Client: The target is a Roadblock/LAMTOR2 domain-containing protein from the Terrabacteria group: MELDEILSNLIENVDGAIGAAVGGLDGLLVEQFPADARVPLSSLVAENANLIRNTVNAYKTVLNLGAVGEMIVQSDKVMSYLRPITGDFFLTLVLEPKGNLGKARLMSNEAVRQLKGTLS

The starting minibinder is: MEEVTLVFIDKNGKKRKVPAPLPKIVKDKKDLEDFALWKGFEQPKDIVTVQVWKGNELLLEVKVR

Predicted complex (target, then binder):
Amino acid sequence: MELDEILSNLIENVDGAIGAAVGGLDGLLVEQFPADARVPLSSLVAENANLIRNTVNAYKTVLNLGAVGEMIVQSDKVMSYLRPITGDFFLTLVLEPKGNLGKARLMSNEAVRQLKGTLS
Amino acid sequence: MEEVTLVFIDKNGKKRKVPAPLPKIVKDKKDLEDFALWKGFEQPKDIVTVQVWKGNELLLEVKVR
């Protein structure tokens, strides 16, 4: 399954989803959906890469508090849901601020499994 | 399609049972927890707990509010 299909299926199955992207921990965009999202997914990937690197390193290495499984950034305009993927990649899912987090998590669990199979 | 019973429990302990299809993407306990949270967040604000049952077996319980 191609990256754009995985991302399109994800946002189509999450009520209030605005867009999704796969980024590298180097801050570079790998794939996004939709291509013309109303939020700046490429810029969000760059910012979220910094956030994930710093937080994952702090918890696992500095604080000895284990592996980070997810991060959630709630603003008054969006909910950003962040998931590490195997290797140097992560998923960003952007929702309306009152989105259903249970559905977002469940659909992201499946998306991450598919992305692991596609990303080397 | 596999089915489960959802039990929605309000703040006063009153229960309401609803049959629901279990999505095929639910593959492990974490998925089942997220499914329960999803269904709980769809409920009115007075629903505080969701249980998932298969037949007479309680599979899990999550607090939604």
């Amino acid at each position: 399954m191609e990256l754009d299909e995985i991302l399109s299926n994800l946002i189509e199955n999450v009520d209030g989803a605005i867009g999704a992207a796969v980024g590298g921990l180097d801050g570079l965009l790998v794939e996004q959906f939709p291509a013309d999202a109303r939020v700046p997914l490429s810029s969000l990937v760059a910012e979220n890469a910094n956030l994930i690197r710093n937080t994952v390193n702090a918890y696992k290495t500095v604080l000895n508090l284990g592996a980070v499984g997810e991060m959630i950034v709630q603003s008054d305009k969006v909910m950003s849901y962040l998931r590490p993927i195997t290797g140097d990649f992560f998923l960003t899912l952007v929702l309306e601020p009152k989105g259903n987090l249970g559905k977002a998590r469940l659909m992201s669990n499946e998306a991450v499994r598919q992305l692991k199979g596609t990303l080397s | 399609m596999e089915e489960v019973t959802l039990v929605f429990i309000d703040k006063n302990g009153k229960k309401r049972k609803v049959p629901a299809p279990l999505p095929k993407i639910v593959k492990d306990k974490k998925d089942l927890e997220d499914f329960a949270l999803w269904k709980g967040f769809e409920q009115p604000k007075d629903i505080v707990t969701v249980q998932v049952w298969k037949g007479n077996e309680l599979l899990l319980e999550v607090k939604v509010r």

Where do they meet?

Consultant: A binder loop and the binder's first helix lie against target Asn100 and the helical stretch from Leu101 to Arg113. All structures and outcomes here are computed, not measured.

Client: The first candidate changes binder aspartate 34 to isoleucine and tryptophan 38 to histidine. Asp34 meets target Arg105, Leu106 and Asn109; Trp38 covers Gly102, Lys103, Leu106 and Met107, with a backbone hydrogen bond to Asn100. Is predicted binding tightened or loosened?

Consultant: Greatly loosened, with no reliable pose. Histidine may be too small and polar for that surface.

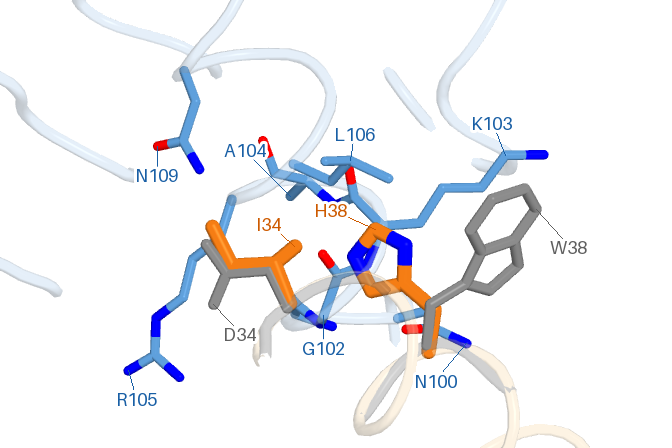
Positions 34 and 38 near target Gly102 and Leu106, overlaid on the earlier pose, with old side chains gray, new ones orange and target residues blue. Here and below, any dashes link polar atoms that lie close in one sampled model; the text follows the consensus of the predictions, so the two can differ.

Client: Next come valine 26 to isoleucine, aspartate 31 to tryptophan and aspartate 34 to glutamate. All touch target Leu106; Asp31 also hydrogen-bonds to Asn109 and pairs with Arg113. True or false: these would favor predicted binding.

Consultant: False; they strongly disfavor it, and placement is uncertain. Tryptophan cannot form Asp31's salt bridge, one possible cause.

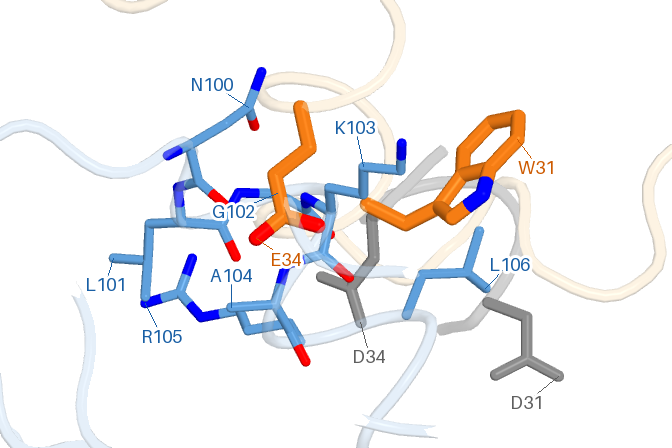
Trp31 and Glu34 overlaid on the earlier pose near target Arg105 and Leu106.

Client: Take phenylalanine 35 to tyrosine and leucine 37 to isoleucine. Phe35 rests on target Leu106; Leu37 grazes Asn100, Gly102 and Arg105. Stronger or weaker than the running best?

Consultant: Weaker, as modelled. Tyr35 keeps Leu106 and Ile37 settles against Gly102, which binder Phe41 leaves. These shifts don't clearly explain the decline.

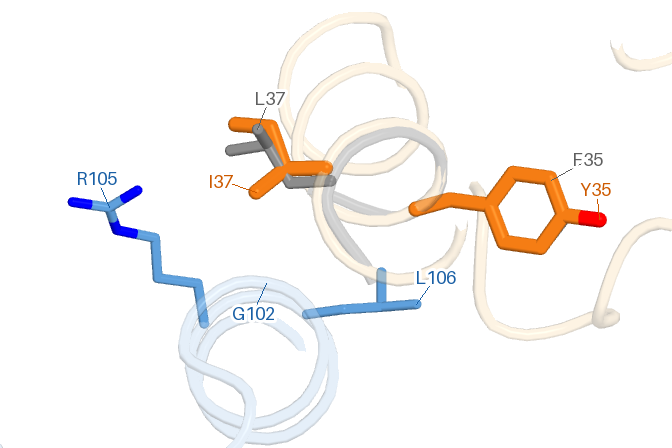
Tyr35 and Ile37 with target Gly102, Arg105 and Leu106.

Client: Suppose we change lysine 27 to tryptophan, aspartate 31 to tyrosine and leucine 37 to methionine. The first two pair with target Glu110 and Arg113; Leu37 is marginal. What happens?

Consultant: Binding probably weakens sharply, and no dependable complex emerges. Neutral rings cannot sustain either salt bridge.

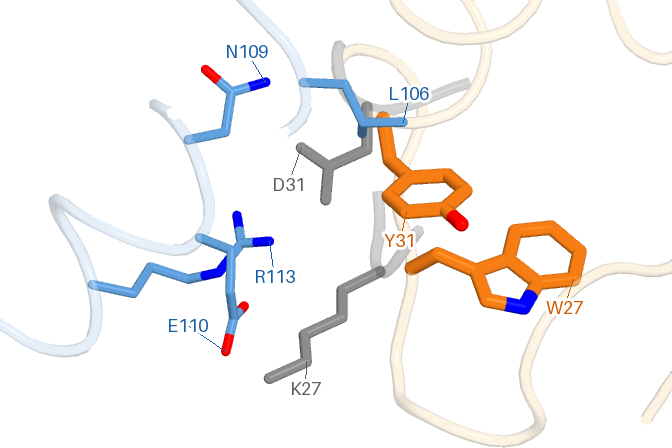
Trp27 and Tyr31 overlaid on the earlier pose near target Glu110 and Arg113.

Client: With lysine 27 to arginine and aspartate 31 to serine, at those same salt bridges, can the candidate out-bind the running best?

Consultant: No, it is predicted to fall far short. Arg27 still pairs with target Glu110, but Ser31 loses Asn109 and Arg113 and only brushes Leu106. Binder Ile25, Phe35 and Phe41 also lose contacts. Serine, short and uncharged, is the likelier culprit.

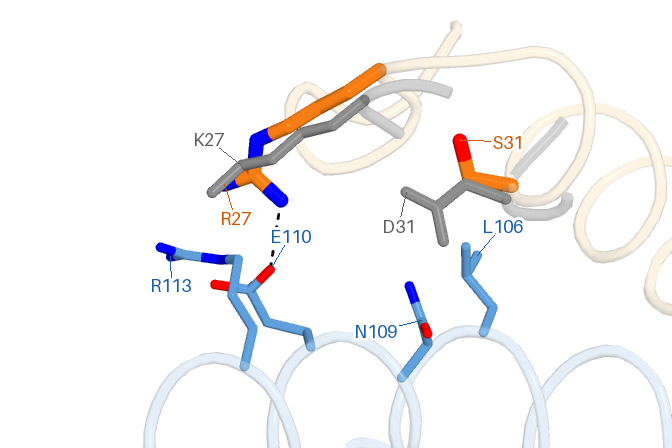
Arg27 and Ser31 with target Asn109, Glu110 and Arg113.

Client: Now valine 26 to alanine, lysine 30 to glutamate and aspartate 31 to serine. Val26 and Asp31 touch target Leu106; Lys30 hydrogen-bonds to Asn109 and sits near Arg83, another positive charge. Tightened or loosened?

Consultant: Much loosened, by the look of the prediction, without a trustworthy pose. Reduced Leu106 cover and Asp31's missing salt bridge may outweigh any charge relief.

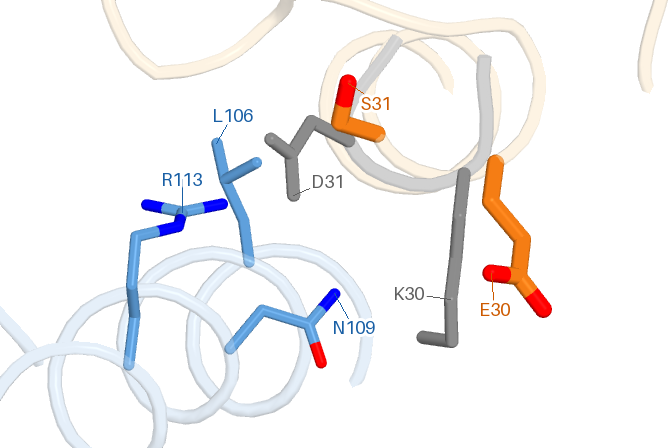
Glu30 and Ser31 with target Leu106, Asn109 and Arg113.

Client: Consider isoleucine 25 to leucine and lysine 27 to alanine. Ile25 lies against target Leu106, Met107 and Glu110, with a backbone hydrogen bond to Arg113; Lys27 pairs with Glu110. True or false: predicted binding benefits.

Consultant: False; it suffers badly, and the pose is unresolved. Alanine forfeits the charge pair, and leucine's different branching may fit poorly.

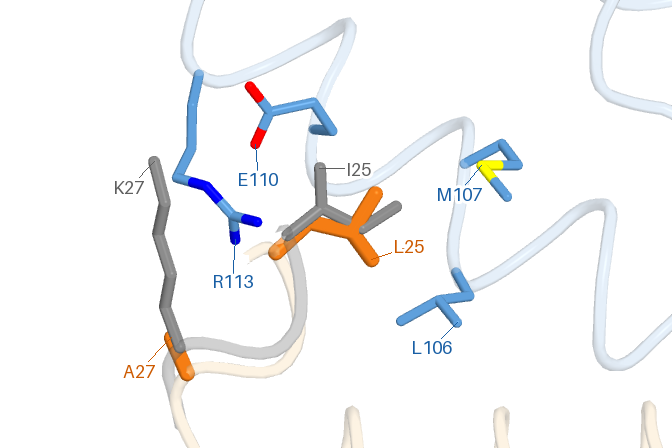
Leu25 and Ala27 with target Leu106, Met107 and Glu110.

Client: What about aspartate 34 to asparagine, phenylalanine 35 to arginine and phenylalanine 41 to tyrosine? The first two contact target Leu106; Phe41 covers Asn100 and Gly102. Stronger or weaker?

Consultant: Far weaker in the model, with no credible placement. Arginine plausibly suits neither greasy Leu106 nor the positive residues nearby.

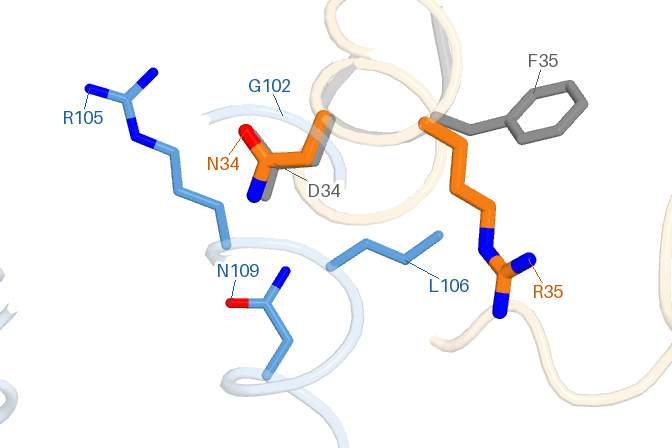
Asn34 and Arg35 overlaid on the earlier pose near target Arg105 and Leu106.

Client: Suppose we introduce lysine 30 to serine and aspartate 34 to serine. Both original residues hydrogen-bond to target Asn109, with Lys30 near Arg83.

Consultant: Binding would likely improve, making this the running best. Ser34 still lies against target Arg105 and Leu106, while Ser30 only skims Asn109. Both hydrogen bonds go, and binder Phe35 and Phe41 lose some packing. Relieving repulsion from Arg83 may compensate, though neither serine is tested alone.

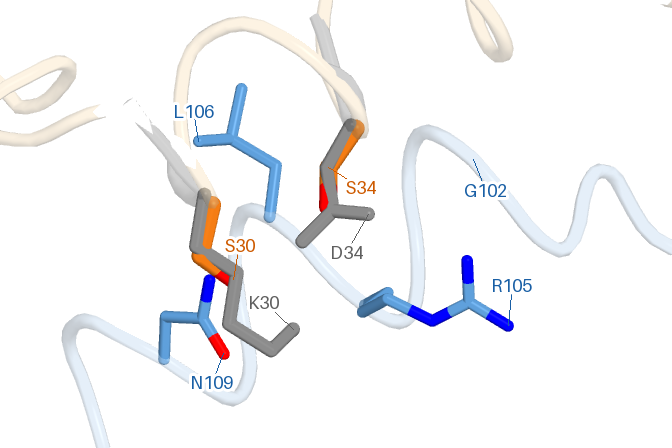
Ser30 and Ser34 with target Arg105, Leu106 and Asn109.

Client: Keeping both serines, try tryptophan 38 to tyrosine and phenylalanine 41 to aspartate. Trp38 spans target Gly102 to Met107; Phe41 now rests on Asn100. Can this out-bind the running best?

Consultant: No, its predicted binding is far poorer and its pose doubtful. Tyrosine offers less surface, and aspartate puts charge where a nonpolar ring sat.

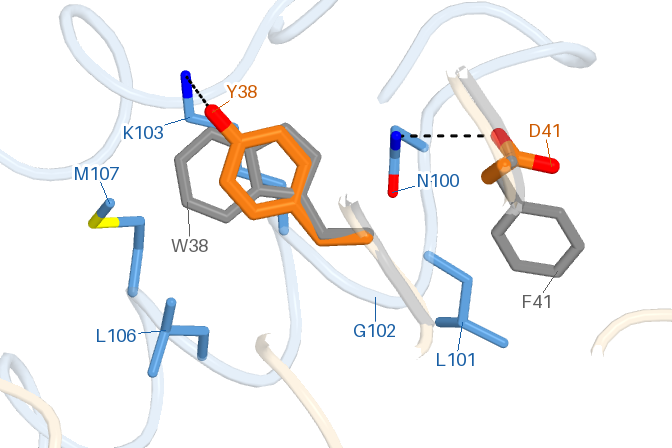
Tyr38 and Asp41 with target Asn100, Gly102 and Met107.

Client: With isoleucine 25 to valine and tryptophan 38 to phenylalanine, both at positions contacting target Leu106 and Met107, is binding tightened or loosened?

Consultant: Considerably loosened, the prediction suggests, with no settled pose. Both remain hydrophobic but shrink, perhaps leaving that patch underfilled.

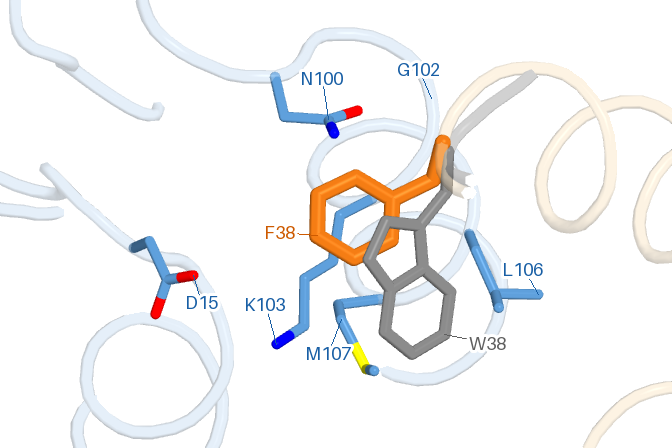
Phe38 overlaid on the earlier pose near target Lys103, Leu106 and Met107.

Client: Pair isoleucine 25 to valine with aspartate 31 to tyrosine, where both originals touch target Leu106 and Arg113. True or false: the model favors this.

Consultant: False; expected binding drops steeply, and docking is uncertain. Reduced loop packing or the missing salt bridge could be responsible.

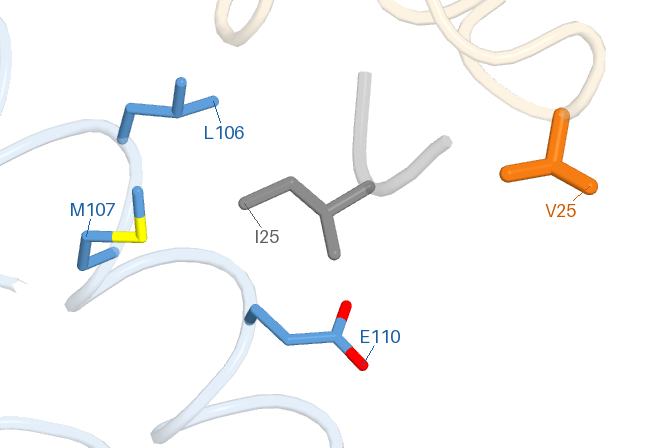
Val25 overlaid on the earlier pose near target Leu106, Met107 and Glu110.

Client: Next are phenylalanine 35 to tyrosine, phenylalanine 41 to isoleucine and glutamate 42 to lysine. Phe35 now grazes target Leu106; Phe41 rests on Asn100, which Glu42 brushes. Stronger or weaker?

Consultant: Much weaker, as computed, without a convincing pose. Such light contacts don't reveal why.

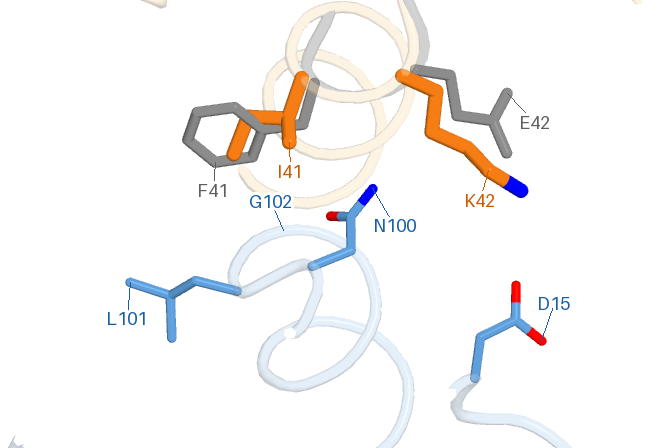
Ile41 and Lys42 overlaid on the earlier pose near target Asp15 and Asn100.

Client: Suppose we change aspartate 28 to serine, serine 30 to asparagine and aspartate 31 to serine. Asp28 skims target Arg113 and Ser30 skims Asn109; Asp31 bonds to both.

Consultant: Binding would probably weaken greatly, and the placement is unreliable. Removing both acids near Arg113 is a plausible cause.

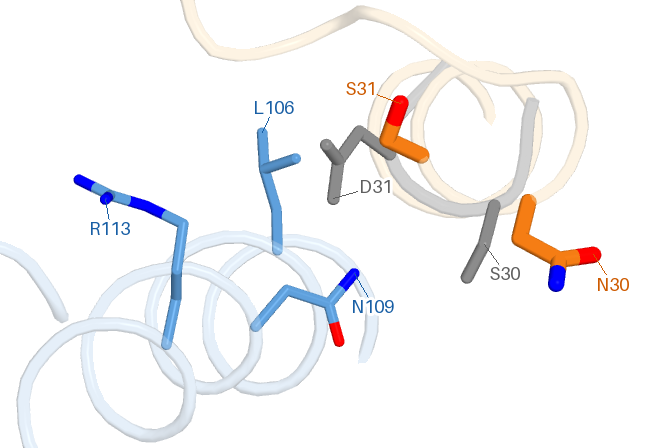
Asn30 and Ser31 with target Asn109 and Arg113.

Client: Can isoleucine 25 to glycine with lysine 27 to threonine out-bind the running best? Both originals contact target Glu110, and Ile25 also covers Leu106 and Met107.

Consultant: No, it trails far behind in the prediction, with no firm pose. Glycine offers no side chain for packing, and threonine no charge.

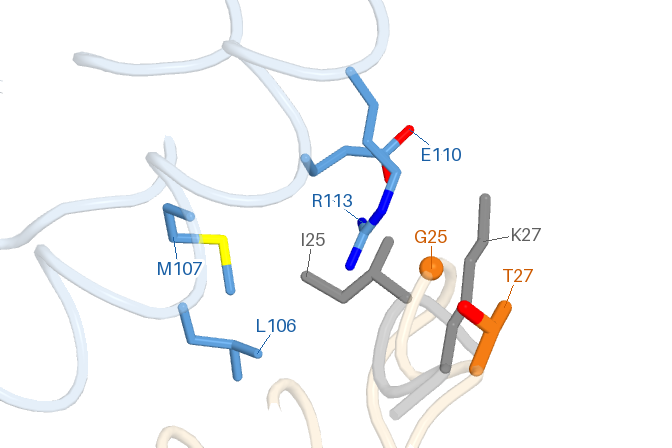
Gly25 and Thr27 with target Met107 and Glu110.

Client: Take aspartate 31 to glutamate, phenylalanine 35 to leucine and phenylalanine 41 to glutamine. These positions face target Arg113, Leu106 and Asn100, respectively. Tightened or loosened?

Consultant: Markedly loosened, according to the model. Glu31 retains its bonds to target Asn109 and Arg113, Leu35 meets Leu106, and Gln41 hydrogen-bonds to the backbone of Leu101 and Gly102. However, binder Lys27 loses Glu110, and binder Glu42 approaches the like-charged target Asp15. Those electrostatic costs may outweigh the gains.

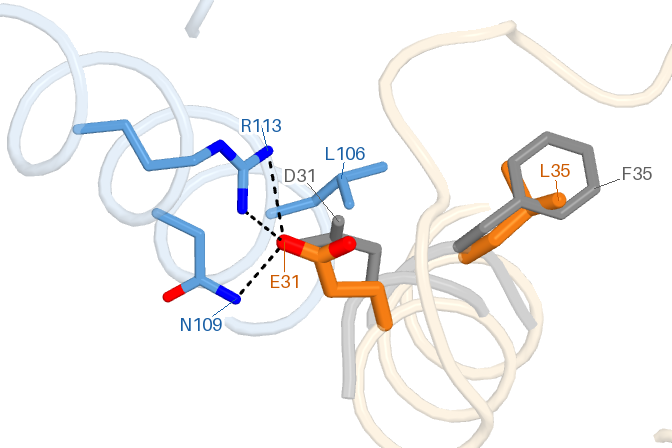
Glu31 and Leu35 with target Leu106, Asn109 and Arg113.

Client: Consider aspartate 28 to histidine, serine 30 to aspartate and phenylalanine 41 to methionine. The first two graze target Arg113 and Asn109; Phe41 rests on Asn100. True or false: these favor predicted binding.

Consultant: True, and this becomes the running best. His28 and Asp30 remain peripheral, Met41 contacts target Leu101 as well as Asn100, and binder Phe35 regains Leu106. Methionine's flexibility may improve the fit, and Asp30 may suit the positive surroundings, but their contributions aren't separable.

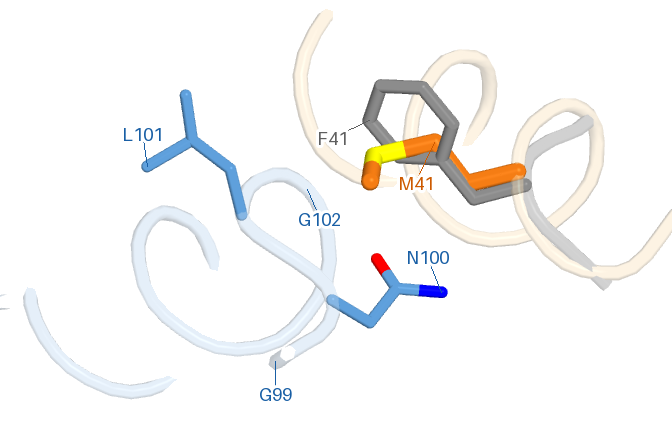
Met41 with target Gly99, Asn100, Leu101 and Gly102.

Client: Which design comes out best overall?

Consultant: That one, carrying His28, Asp30, Ser34 and Met41, with a confidently predicted interface: MEEVTLVFIDKNGKKRKVPAPLPKIVKHKDDLESFALWKGMEQPKDIVTVQVWKGNELLLEVKVR

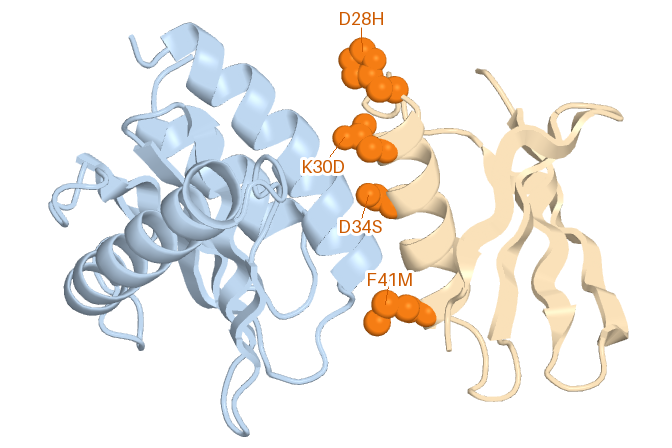
The final complex, with target pale blue, binder pale orange and side chains differing from the start as orange spheres.

Client: What does this target want from a binder?

Consultant: The predictions favor hydrophobic cover around target Leu106, from binder Ile25, Val26, Phe35 and the broad ring of Trp38. Beside it, they favor positive Lys27 against target Glu110, and short, acidic Asp31 against Asn109 and Arg113. Small serine works at binder position 34, serine or aspartate at 30, and flexible, nonpolar methionine at 41, near target Leu101.

They disfavor candidates that shrink Ile25 or Trp38 or break either salt bridge, even when new hydrogen bonds appear elsewhere. Every candidate combines replacements, so these preferences for individual positions remain inferences.